The binder covers a shallow, largely apolar surface on Ortho-halobenzoate 1,2-dioxygenase beta-ISP protein OhbA (putative), from Archangiaceae. An exposed strand runs through its middle, with loops at either end and a helix alongside that adds a charged patch.

Target sequence: MYDDPLETHQAAASLLYRYATSLDDGPLAHWPRCFTDEGHYRLIPRENFLQGVPVALLHCTSRAAMEERVKSLYRVQATVPYACRHLYTNVQVEQGSTGRVLVRANYAVYHAVDEGEVDLLSVGRLEAQVLLRPEPLFERMDVIFEMCRLSGTHVYPL

Starting minibinder: GKGSYELVAWRRKPDTGEIQILSMMQIPIPESEIEAKAEEFRQQVLALYGDEAFRNSIKFEVENLS

Structure prediction before any mutation:
Amino acid sequence: MYDDPLETHQAAASLLYRYATSLDDGPLAHWPRCFTDEGHYRLIPRENFLQGVPVALLHCTSRAAMEERVKSLYRVQATVPYACRHLYTNVQVEQGSTGRVLVRANYAVYHAVDEGEVDLLSVGRLEAQVLLRPEPLFERMDVIFEMCRLSGTHVYPL
Amino acid sequence: GKGSYELVAWRRKPDTGEIQILSMMQIPIPESEIEAKAEEFRQQVLALYGDEAFRNSIKFEVENLS
Repeated sequence: MYDDPLETHQAAASLLYRYATSLDDGPLAHWPRCFTDEGHYRLIPRENFLQGVPVALLHCTSRAAMEERVKSLYRVQATVPYACRHLYTNVQVEQGSTGRVLVRANYAVYHAVDEGEVDLLSVGRLEAQVLLRPEPLFERMDVIFEMCRLSGTHVYPL
Repeated sequence: GKGSYELVAWRRKPDTGEIQILSMMQIPIPESEIEAKAEEFRQQVLALYGDEAFRNSIKFEVENLS
């Protein structure tokens, strides 16, 4: 029961932290489980998001699509790097439509590149919608990057 | 039934030769709809770029993941 604003905030933040843990520490297969069956994930440039342009670096239109992304990453042995770390600040949770909350936060993702060196992989913000019942799950996660150094032929979820 | 498809827009950077992924979409849709969806995706990506040489450098691929 999420009638208390504090409990609601904690539920949404816990989901967000579970999402980040799956991406940082694995197993990556837990990442799609943070979403509803019809949940959407976008890794989208800030300019595109602000202009309403529907083009993202990665767009998964369902949990099943996210599961396919995970399988593709495992197949090419391009799994979640264990040296990546999500940092969130300014987590704000607002009432949405019935049974839902809107979540906004700033993020930074760092990764280790060599012994003792850490680089910024991506920075931006997120906007998400969470369905609270029967358990908190993302219906939509927009990762809106201001900078993103993902390169090569493999697109990792952030 | 729906299949699982991956739509990719990419190009080879002319200065470095590196592959640049411009957009990737993974979507479950019926096979009868993939051609129309791929064209929609193509038009959405191309609409971002005004430079004709850049637009002509973009490759589009569809992969059935099912």

On the target, the strand is Leu57 to Cys60. The loop from Val53 to Ala56 leads into it, and Thr61 and Ser62 follow it. The helix contributes Ala64, Ala65, Glu68, Arg69, Ser72 and Arg75, while Gly152, Thr153 and Val155 sit in a nearby loop.

The binder's second strand, Ile19 to Pro28, lies along the target strand and pairs with it backbone to backbone through Met24 and Gln26. From the binder's first strand, Ser4 and Glu6 face the target's Glu68 and Arg69. Its first helix sets Gln44, Val45 and Leu48 against the target's Pro54, Val53 and Val55.

All structures and effects here are computed, not measured in an experiment. "The template" is the best design so far, and every mutant is compared with it.

### Mutant 1: M24N

Met24 is in the middle of the binder's second strand. Its backbone pairs with the target's Leu57 and His59, and its side chain packs against Leu58, Arg69 and Val155. The change puts a shorter, polar asparagine there.

Predicted affinity decreases, so the template stays as it is. Asn24 keeps the backbone pairing and gains a hydrogen bond to the target's Arg69, but of the packing only Leu58 remains. Binder Gln26 also loses its side-chain hydrogen bond to the backbone of Arg69. The likely reason is the loss of apolar bulk, which the new polar contact does not repay.

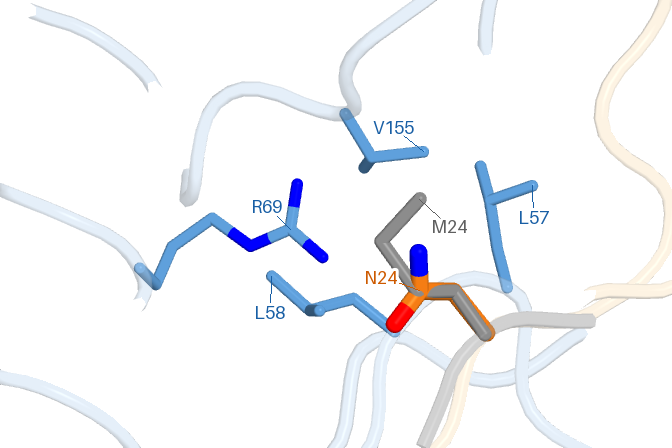
M24N beside the target's Leu57, Leu58, Arg69 and Val155, with the old side chain in gray, the new one in orange and the target's residues in blue. The close-ups each come from a single predicted structure, whose polar contacts are dashed; the discussion ignores those that don't recur across predictions.

### Mutant 2: L22V + M24H + I27V

These three changes share the second strand. Leu22 only grazes the target's Ala56 and Leu57, Met24 holds the central position described above, and Ile27 rests on the target's Thr61.

The mutant is predicted to bind much worse, and none of the changes is kept. The model finds no reliable placement for the altered residues, so there are no new contacts to read. Polar histidine in Met24's apolar setting is a plausible cause, but the trial cannot separate it from the two valines.

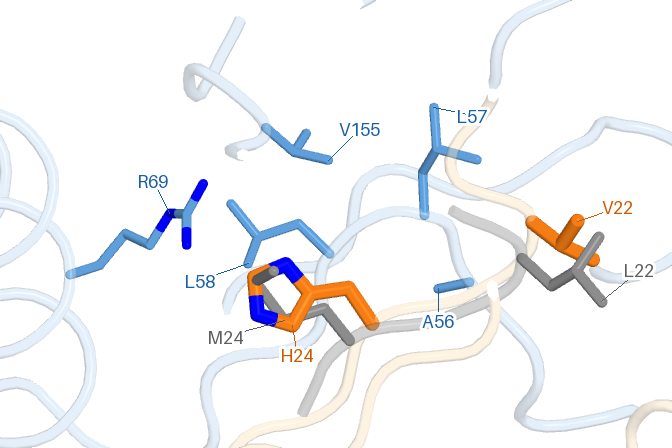
M24H and L22V, with the target's Ala56, Leu57, Leu58, Arg69 and Val155.

### Mutant 3: M24R + Q26N

Met24 changes again, this time to a long, charged arginine. Gln26, which becomes asparagine, pairs through its backbone with the target's His59 and Thr61. Its side chain lies on Arg69 and hydrogen-bonds to that residue's backbone.

The pair is computed to be strongly unfavorable, and the template is unchanged. Again the modelled interface is too uncertain to give contacts. One possible reason is that Arg24 brings a positive charge close to the target's Arg69, though the trial does not clear Asn26 of blame.

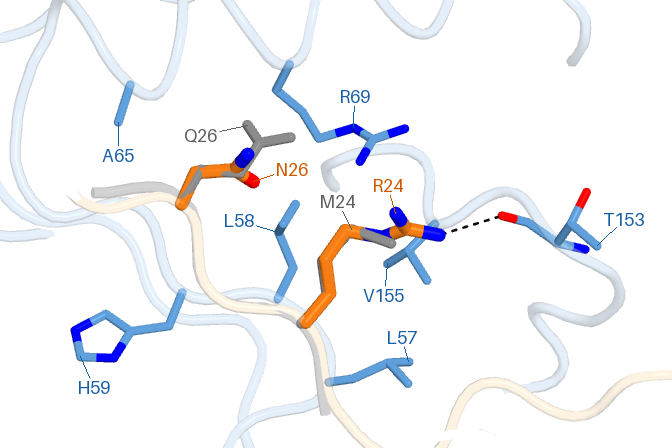
M24R and Q26N near the target's Leu57, Leu58, His59, Ala65, Arg69, Thr153 and Val155.

### Mutant 4: I27T

Ile27 sits toward the end of the second strand, with its apolar side chain against the target's Thr61. Threonine is a little smaller and carries a hydroxyl.

This single change is predicted to stabilize the complex by a large margin, and T27 enters the template. Thr27 still packs on Thr61 and now hydrogen-bonds to it as well, while binder Ile21 gives up its packing on Leu57. The gain probably comes from matching a polar neighbor with a polar group.

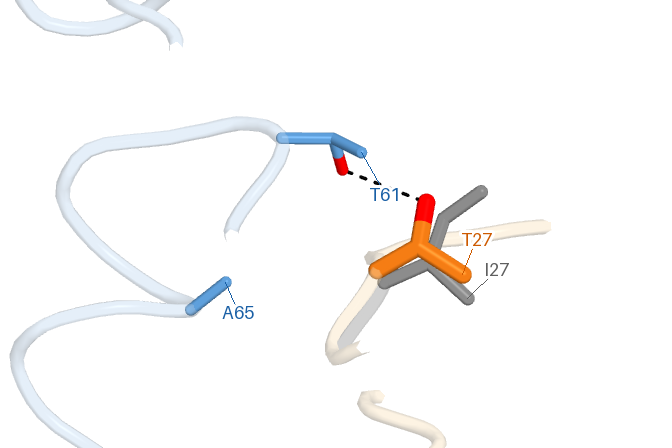
I27T facing the target's Thr61 and Ala65.

### Mutant 5: S23N

Ser23 is a small residue on the second strand, and its side chain hydrogen-bonds to the backbone of the target's Ala56. Asparagine is also polar but larger.

Predicted affinity decreases sharply, and Ser23 remains. The mutant's interface cannot be placed with confidence, so its contacts are unknown. Because asparagine can also hydrogen-bond, its extra size is the likelier problem.

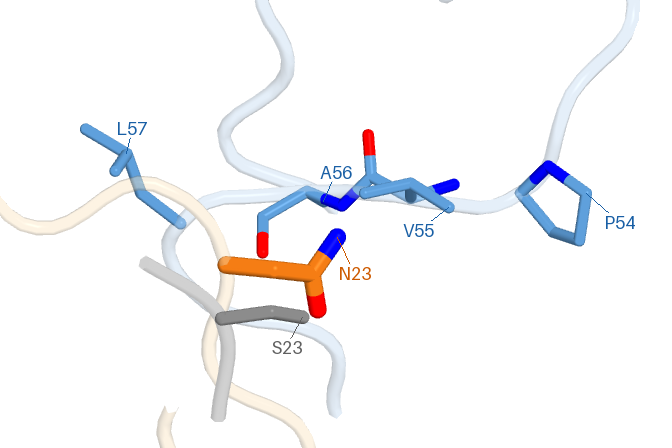
S23N by the target's Pro54, Val55, Ala56 and Leu57.

### Mutant 6: M25S

Met25 lays a long, apolar side chain over the target's His59. Serine is much shorter and polar.

The mutant is predicted to bind far more weakly, and the template keeps Met25. No trustworthy arrangement emerges for Ser25. Serine is probably too small to cover His59 as methionine does.

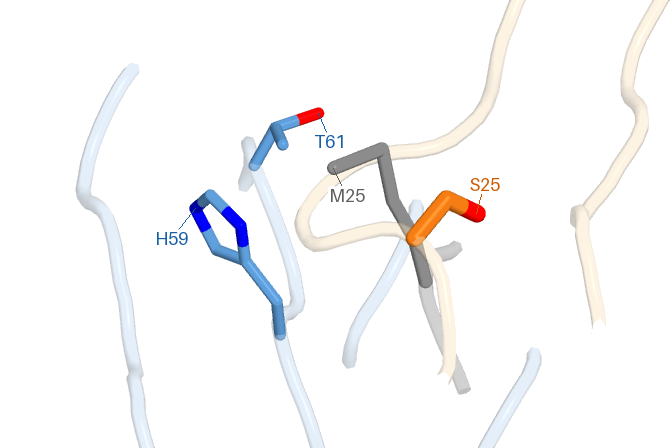
M25S, laid onto the pose of the earlier design, with the target's His59 and Thr61.

### Mutant 7: Q26E

Gln26 returns, now changed alone to a glutamate of nearly the same size but with a negative charge. In the template its backbone pairs with the target's His59 and Thr61, and its side chain engages Arg69.

The change is computed to be highly unfavorable, and Gln26 stays. On paper the contacts look good: Glu26 keeps the strand pairing and adds a salt bridge with Arg69. The losses are a backbone hydrogen bond to Thr61 and Met24's packing on Arg69, while Ile21 regains Leu57. These shifts do not explain so large a drop.

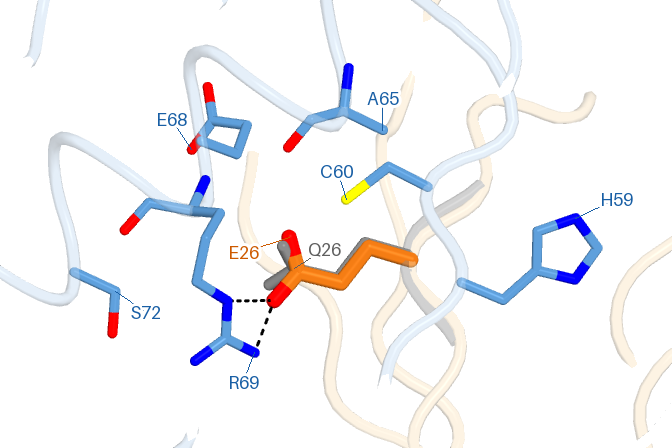
Q26E among the target's His59, Cys60, Ala65, Glu68, Arg69 and Ser72.

### Mutant 8: Q44N

Gln44 is on the binder's first helix, where it packs on the target's Pro54. Asparagine has the same amide group on a shorter side chain.

Predicted affinity increases, and N44 joins the template. Asn44 still packs on Pro54, and no other contact changes, so the contacts leave the improvement unexplained.

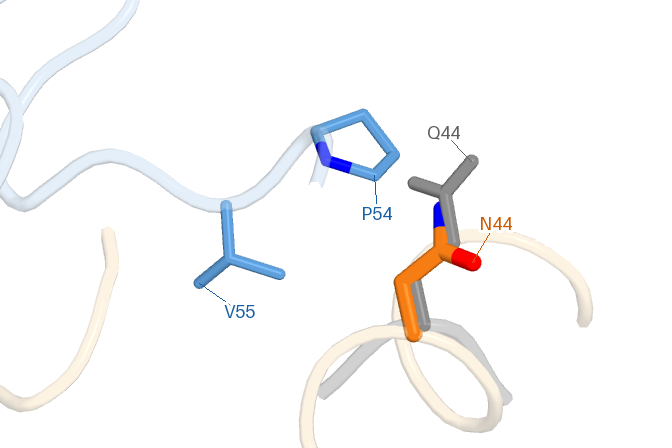
Q44N next to the target's Pro54 and Val55.

### Mutant 9: E6Q + Q26F + N44I

Three separate places change here. Glu6, on the first strand, forms a salt bridge with the target's Arg69. Gln26 pairs with the target strand and packs on Cys60, Ala65 and Arg69. Asn44 packs on Pro54.

Together the changes are predicted to destabilize the complex severely, and none is carried forward. The model offers no dependable contacts for the new residues. Neutral Gln6 cannot form the salt bridge with Arg69, which may contribute, but the effects of Phe26 and Ile44 cannot be told apart from it.

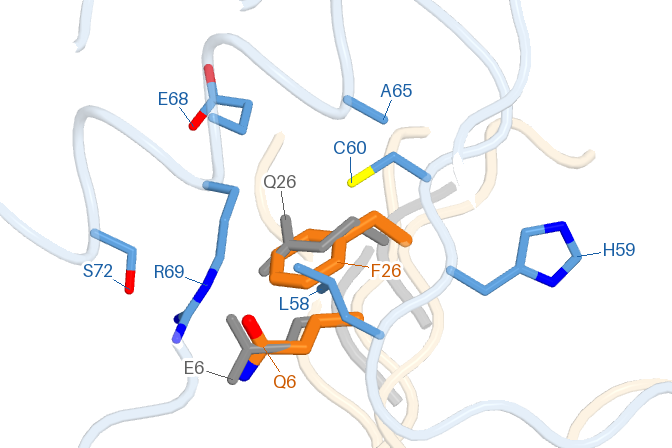
Q26F and E6Q, with the target's Leu58, His59, Cys60, Ala65, Glu68, Arg69 and Ser72.

### Mutant 10: L22I

Leu22 makes only slight contact with the target's Ala56 and Leu57. Isoleucine has the same size and apolar character in a different shape.

Predicted affinity is essentially unchanged, and the template keeps leucine. Ile22 brushes the same two residues just as lightly. With so little contact at this position, a change of shape probably has little to act on.

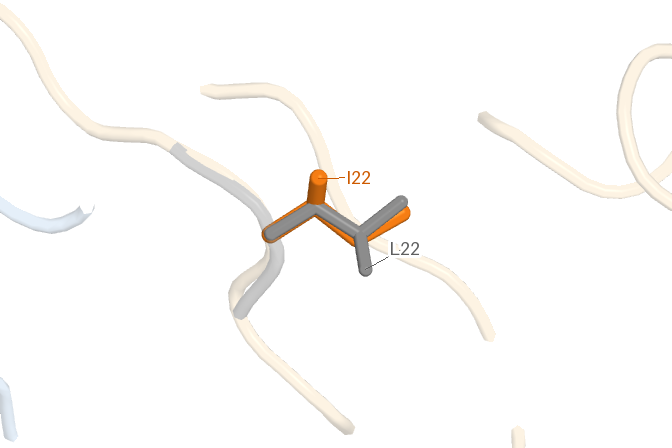
L22I, with no target residue close enough to be drawn.

### Mutant 11: Q26N + L48V

Gln26 becomes the shorter asparagine, this time with Met24 intact. On the first helix, Leu48, which packs on the target's Val53 and Val55, becomes the smaller valine.

The double mutant is predicted to bind more tightly, and both changes enter the template. Asn26 keeps the backbone pairing with His59 and Thr61 and packs on Ala65, but gives up Cys60 and Arg69. Val48 keeps Val55 and loses Val53. Contact is lost at both positions, so the contacts do not account for the gain, nor does the trial show which change brings it.

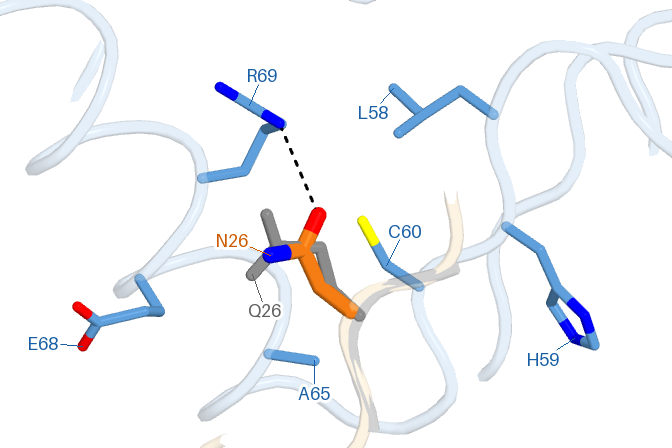
Q26N near the target's Leu58, His59, Cys60, Ala65, Glu68 and Arg69.

### Mutant 12: E6I

Glu6 is now tested alone. Its salt bridge with the target's Arg69 is replaced by an uncharged, apolar isoleucine.

The mutant is computed to be strongly unfavorable, and Glu6 stays. Ile6 merely skims the target's Ser72. The natural inference is that Arg69 needs a negative partner here, which isoleucine cannot be.

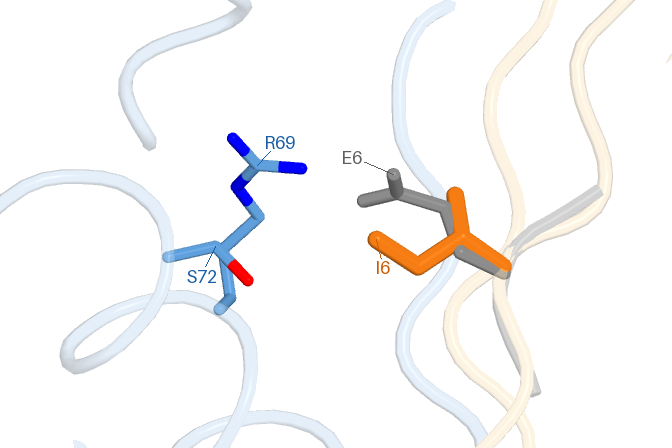
E6I with the target's Arg69 and Ser72.

### Mutant 13: G3S + P28V + A53E

Pro28, at the end of the second strand, packs on the target's Ser62 and becomes valine. Gly3, on the first strand, and Ala53, on the second helix, have no lasting contact with the target. They become serine and glutamate.

This combination is predicted to bind better, and all three changes are kept. Val28 packs on the target's Ala64 and Ala65 instead of Ser62, Met25 now also reaches Thr61, and Asn26 reaches Arg69. Ser3 and Glu53 still touch nothing steadily. Valine's apolar match to the two alanines may help, but the trial does not isolate it.

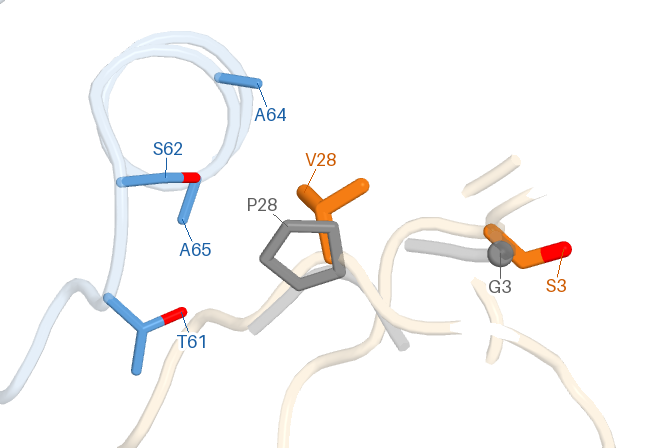
P28V and G3S, with the target's Thr61, Ser62, Ala64 and Ala65.

### Mutant 14: V28I

Val28, packed on the target's Ala64 and Ala65, is extended by one carbon to isoleucine.

The model sees no real difference in binding, and valine remains. Ile28 packs on the same two alanines, so the added bulk apparently finds nothing new to cover.

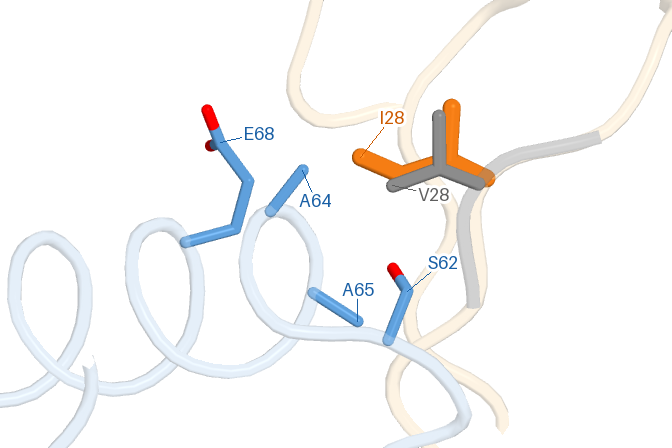
V28I over the target's Ser62, Ala64, Ala65 and Glu68.

### Mutant 15: S4H + E53D + N64P

Ser4, on the first strand, packs on the target's Glu68 and hydrogen-bonds to it. It becomes histidine. Glu53 and Asn64, neither in steady contact with the target, become aspartate and proline.

The mutant is predicted to bind worse, and the template is retained. His4 still packs on Glu68 but without the hydrogen bond, and Met24 loses its packing on Arg69. The larger histidine may disturb this edge, though the other two changes could equally be responsible.

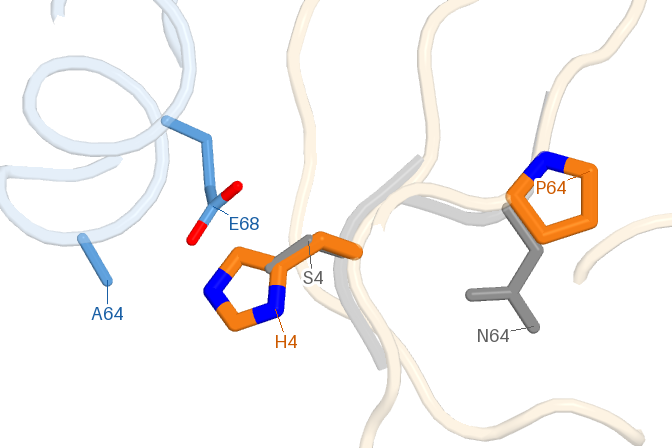
S4H and N64P near the target's Ala64 and Glu68.

### Mutant 16: M24L

Met24 still pairs with the target's Leu57 and His59 and packs on Leu58, Arg69 and Val155. Leucine is another apolar residue of similar size.

The change is computed to be neutral, and methionine stays. Leu24 reproduces every contact of the old residue, which fits the view that apolar bulk is what counts here.

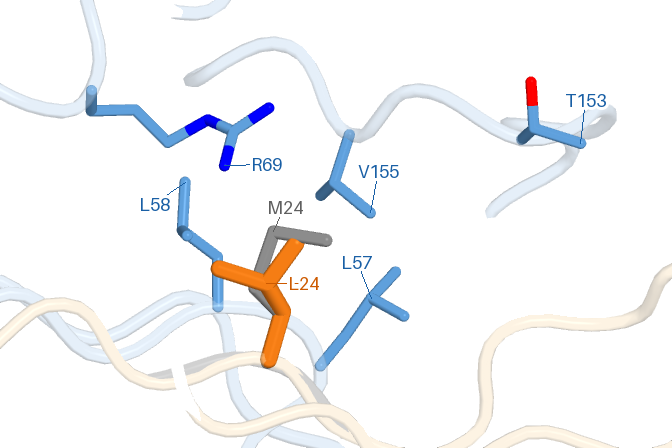
M24L with the target's Leu57, Leu58, Arg69, Thr153 and Val155.

### Mutant 17: S4A + L22T

Ser4 loses its hydroxyl, and with it the means to hydrogen-bond to the target's Glu68. Leu22, still barely in contact with Ala56 and Leu57, becomes the polar threonine.

Predicted affinity holds level, and neither change is adopted. Ala4 still packs on Glu68, and Thr22 touches its neighbors as faintly as leucine does. The hydrogen bond from Ser4 therefore seems to add little, unless Thr22 hides a small cost.

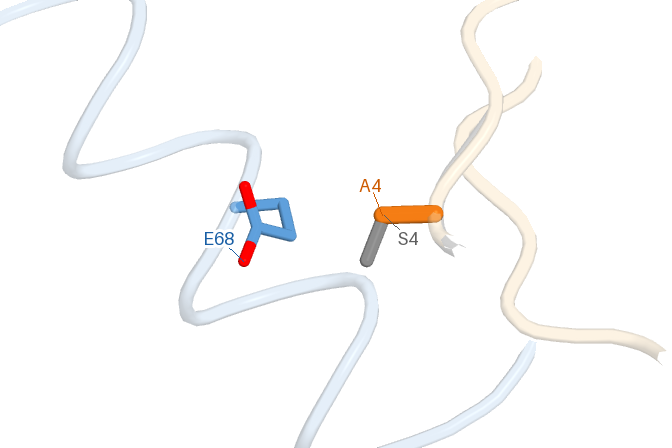
S4A beside the target's Glu68.

### Mutant 18: S23N + M25K + N26Q

Three neighbors on the second strand change together. Ser23 hydrogen-bonds to the backbone of the target's Ala56, Met25 packs on His59 and Thr61, and Asn26 pairs with the target strand while packing on Ala65 and Arg69.

The mutant is predicted to bind far worse, and the template stands. Yet its contacts look rich: Asn23 keeps its hydrogen bond and adds Val55, Lys25 stays on His59 and Thr61, and Gln26 reaches Cys60 and Glu68 as well. The contacts give no reason for the loss. A charged lysine in place of apolar methionine is one candidate, but it cannot be singled out.

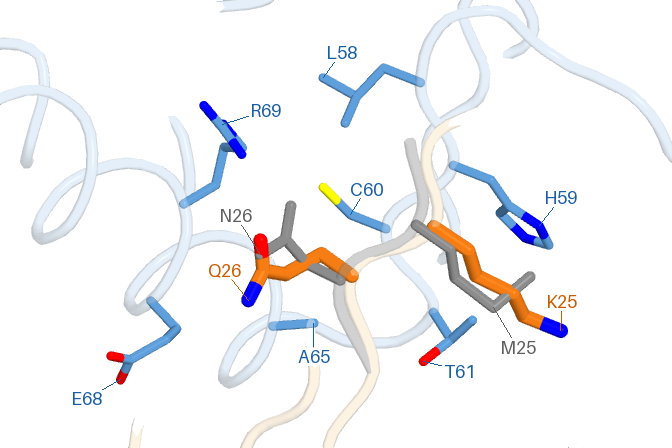
N26Q and M25K, with the target's Leu58, His59, Cys60, Thr61, Ala65, Glu68 and Arg69.

### The resulting design

The best design is the template after mutant 13, carrying G3S, Q26N, I27T, P28V, Q44N, L48V and A53E. It is predicted to bind far better than the starting minibinder.

Final sequence: GKSSYELVAWRRKPDTGEIQILSMMNTVIPESEIEAKAEEFRQNVLAVYGDEEFRNSIKFEVENLS

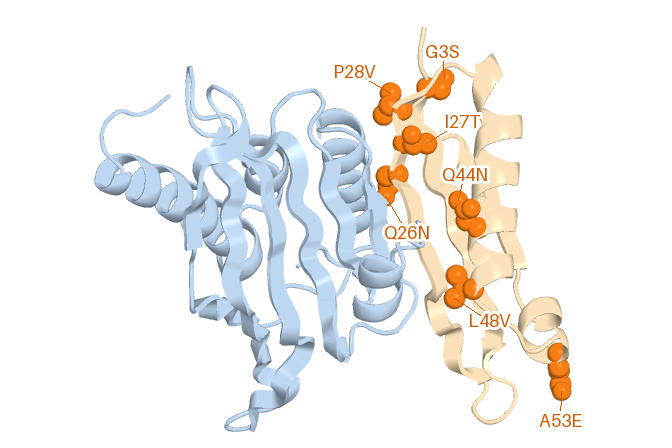
The whole final complex, with the target in pale blue, the binder in pale orange and the side chains that differ from the start as orange spheres.

### What this target wants from a binder

The predictions favor a binder strand paired along the target's Leu57 to Thr61, with each side chain suited to its neighbor. Position 24 needs apolar bulk: methionine and leucine do equally well, asparagine is worse, and histidine and arginine appear only in combinations that fail. Position 25 also favors methionine over His59. Serine is costly there, and lysine is doubtful. Position 23 wants to stay a small serine.

Position 27 gives the clearest gain, with threonine meeting the target's Thr61. At position 28, valine and isoleucine are equivalent over Ala64 and Ala65, although the benefit of replacing proline is shared with other changes. Position 6 should keep its glutamate opposite Arg69. That does not make every acid near Arg69 welcome, since glutamate at position 26 is strongly disfavored. Asparagine fits there, but its gain came together with L48V.

On the helix, asparagine is favored over glutamine at position 44, and valine is acceptable at 48. Positions 4 and 22 look tolerant of small or modest changes, so they offer little to gain.

The broader lesson is that added contacts do not guarantee a better prediction: Q26E gains a salt bridge and still falls far behind.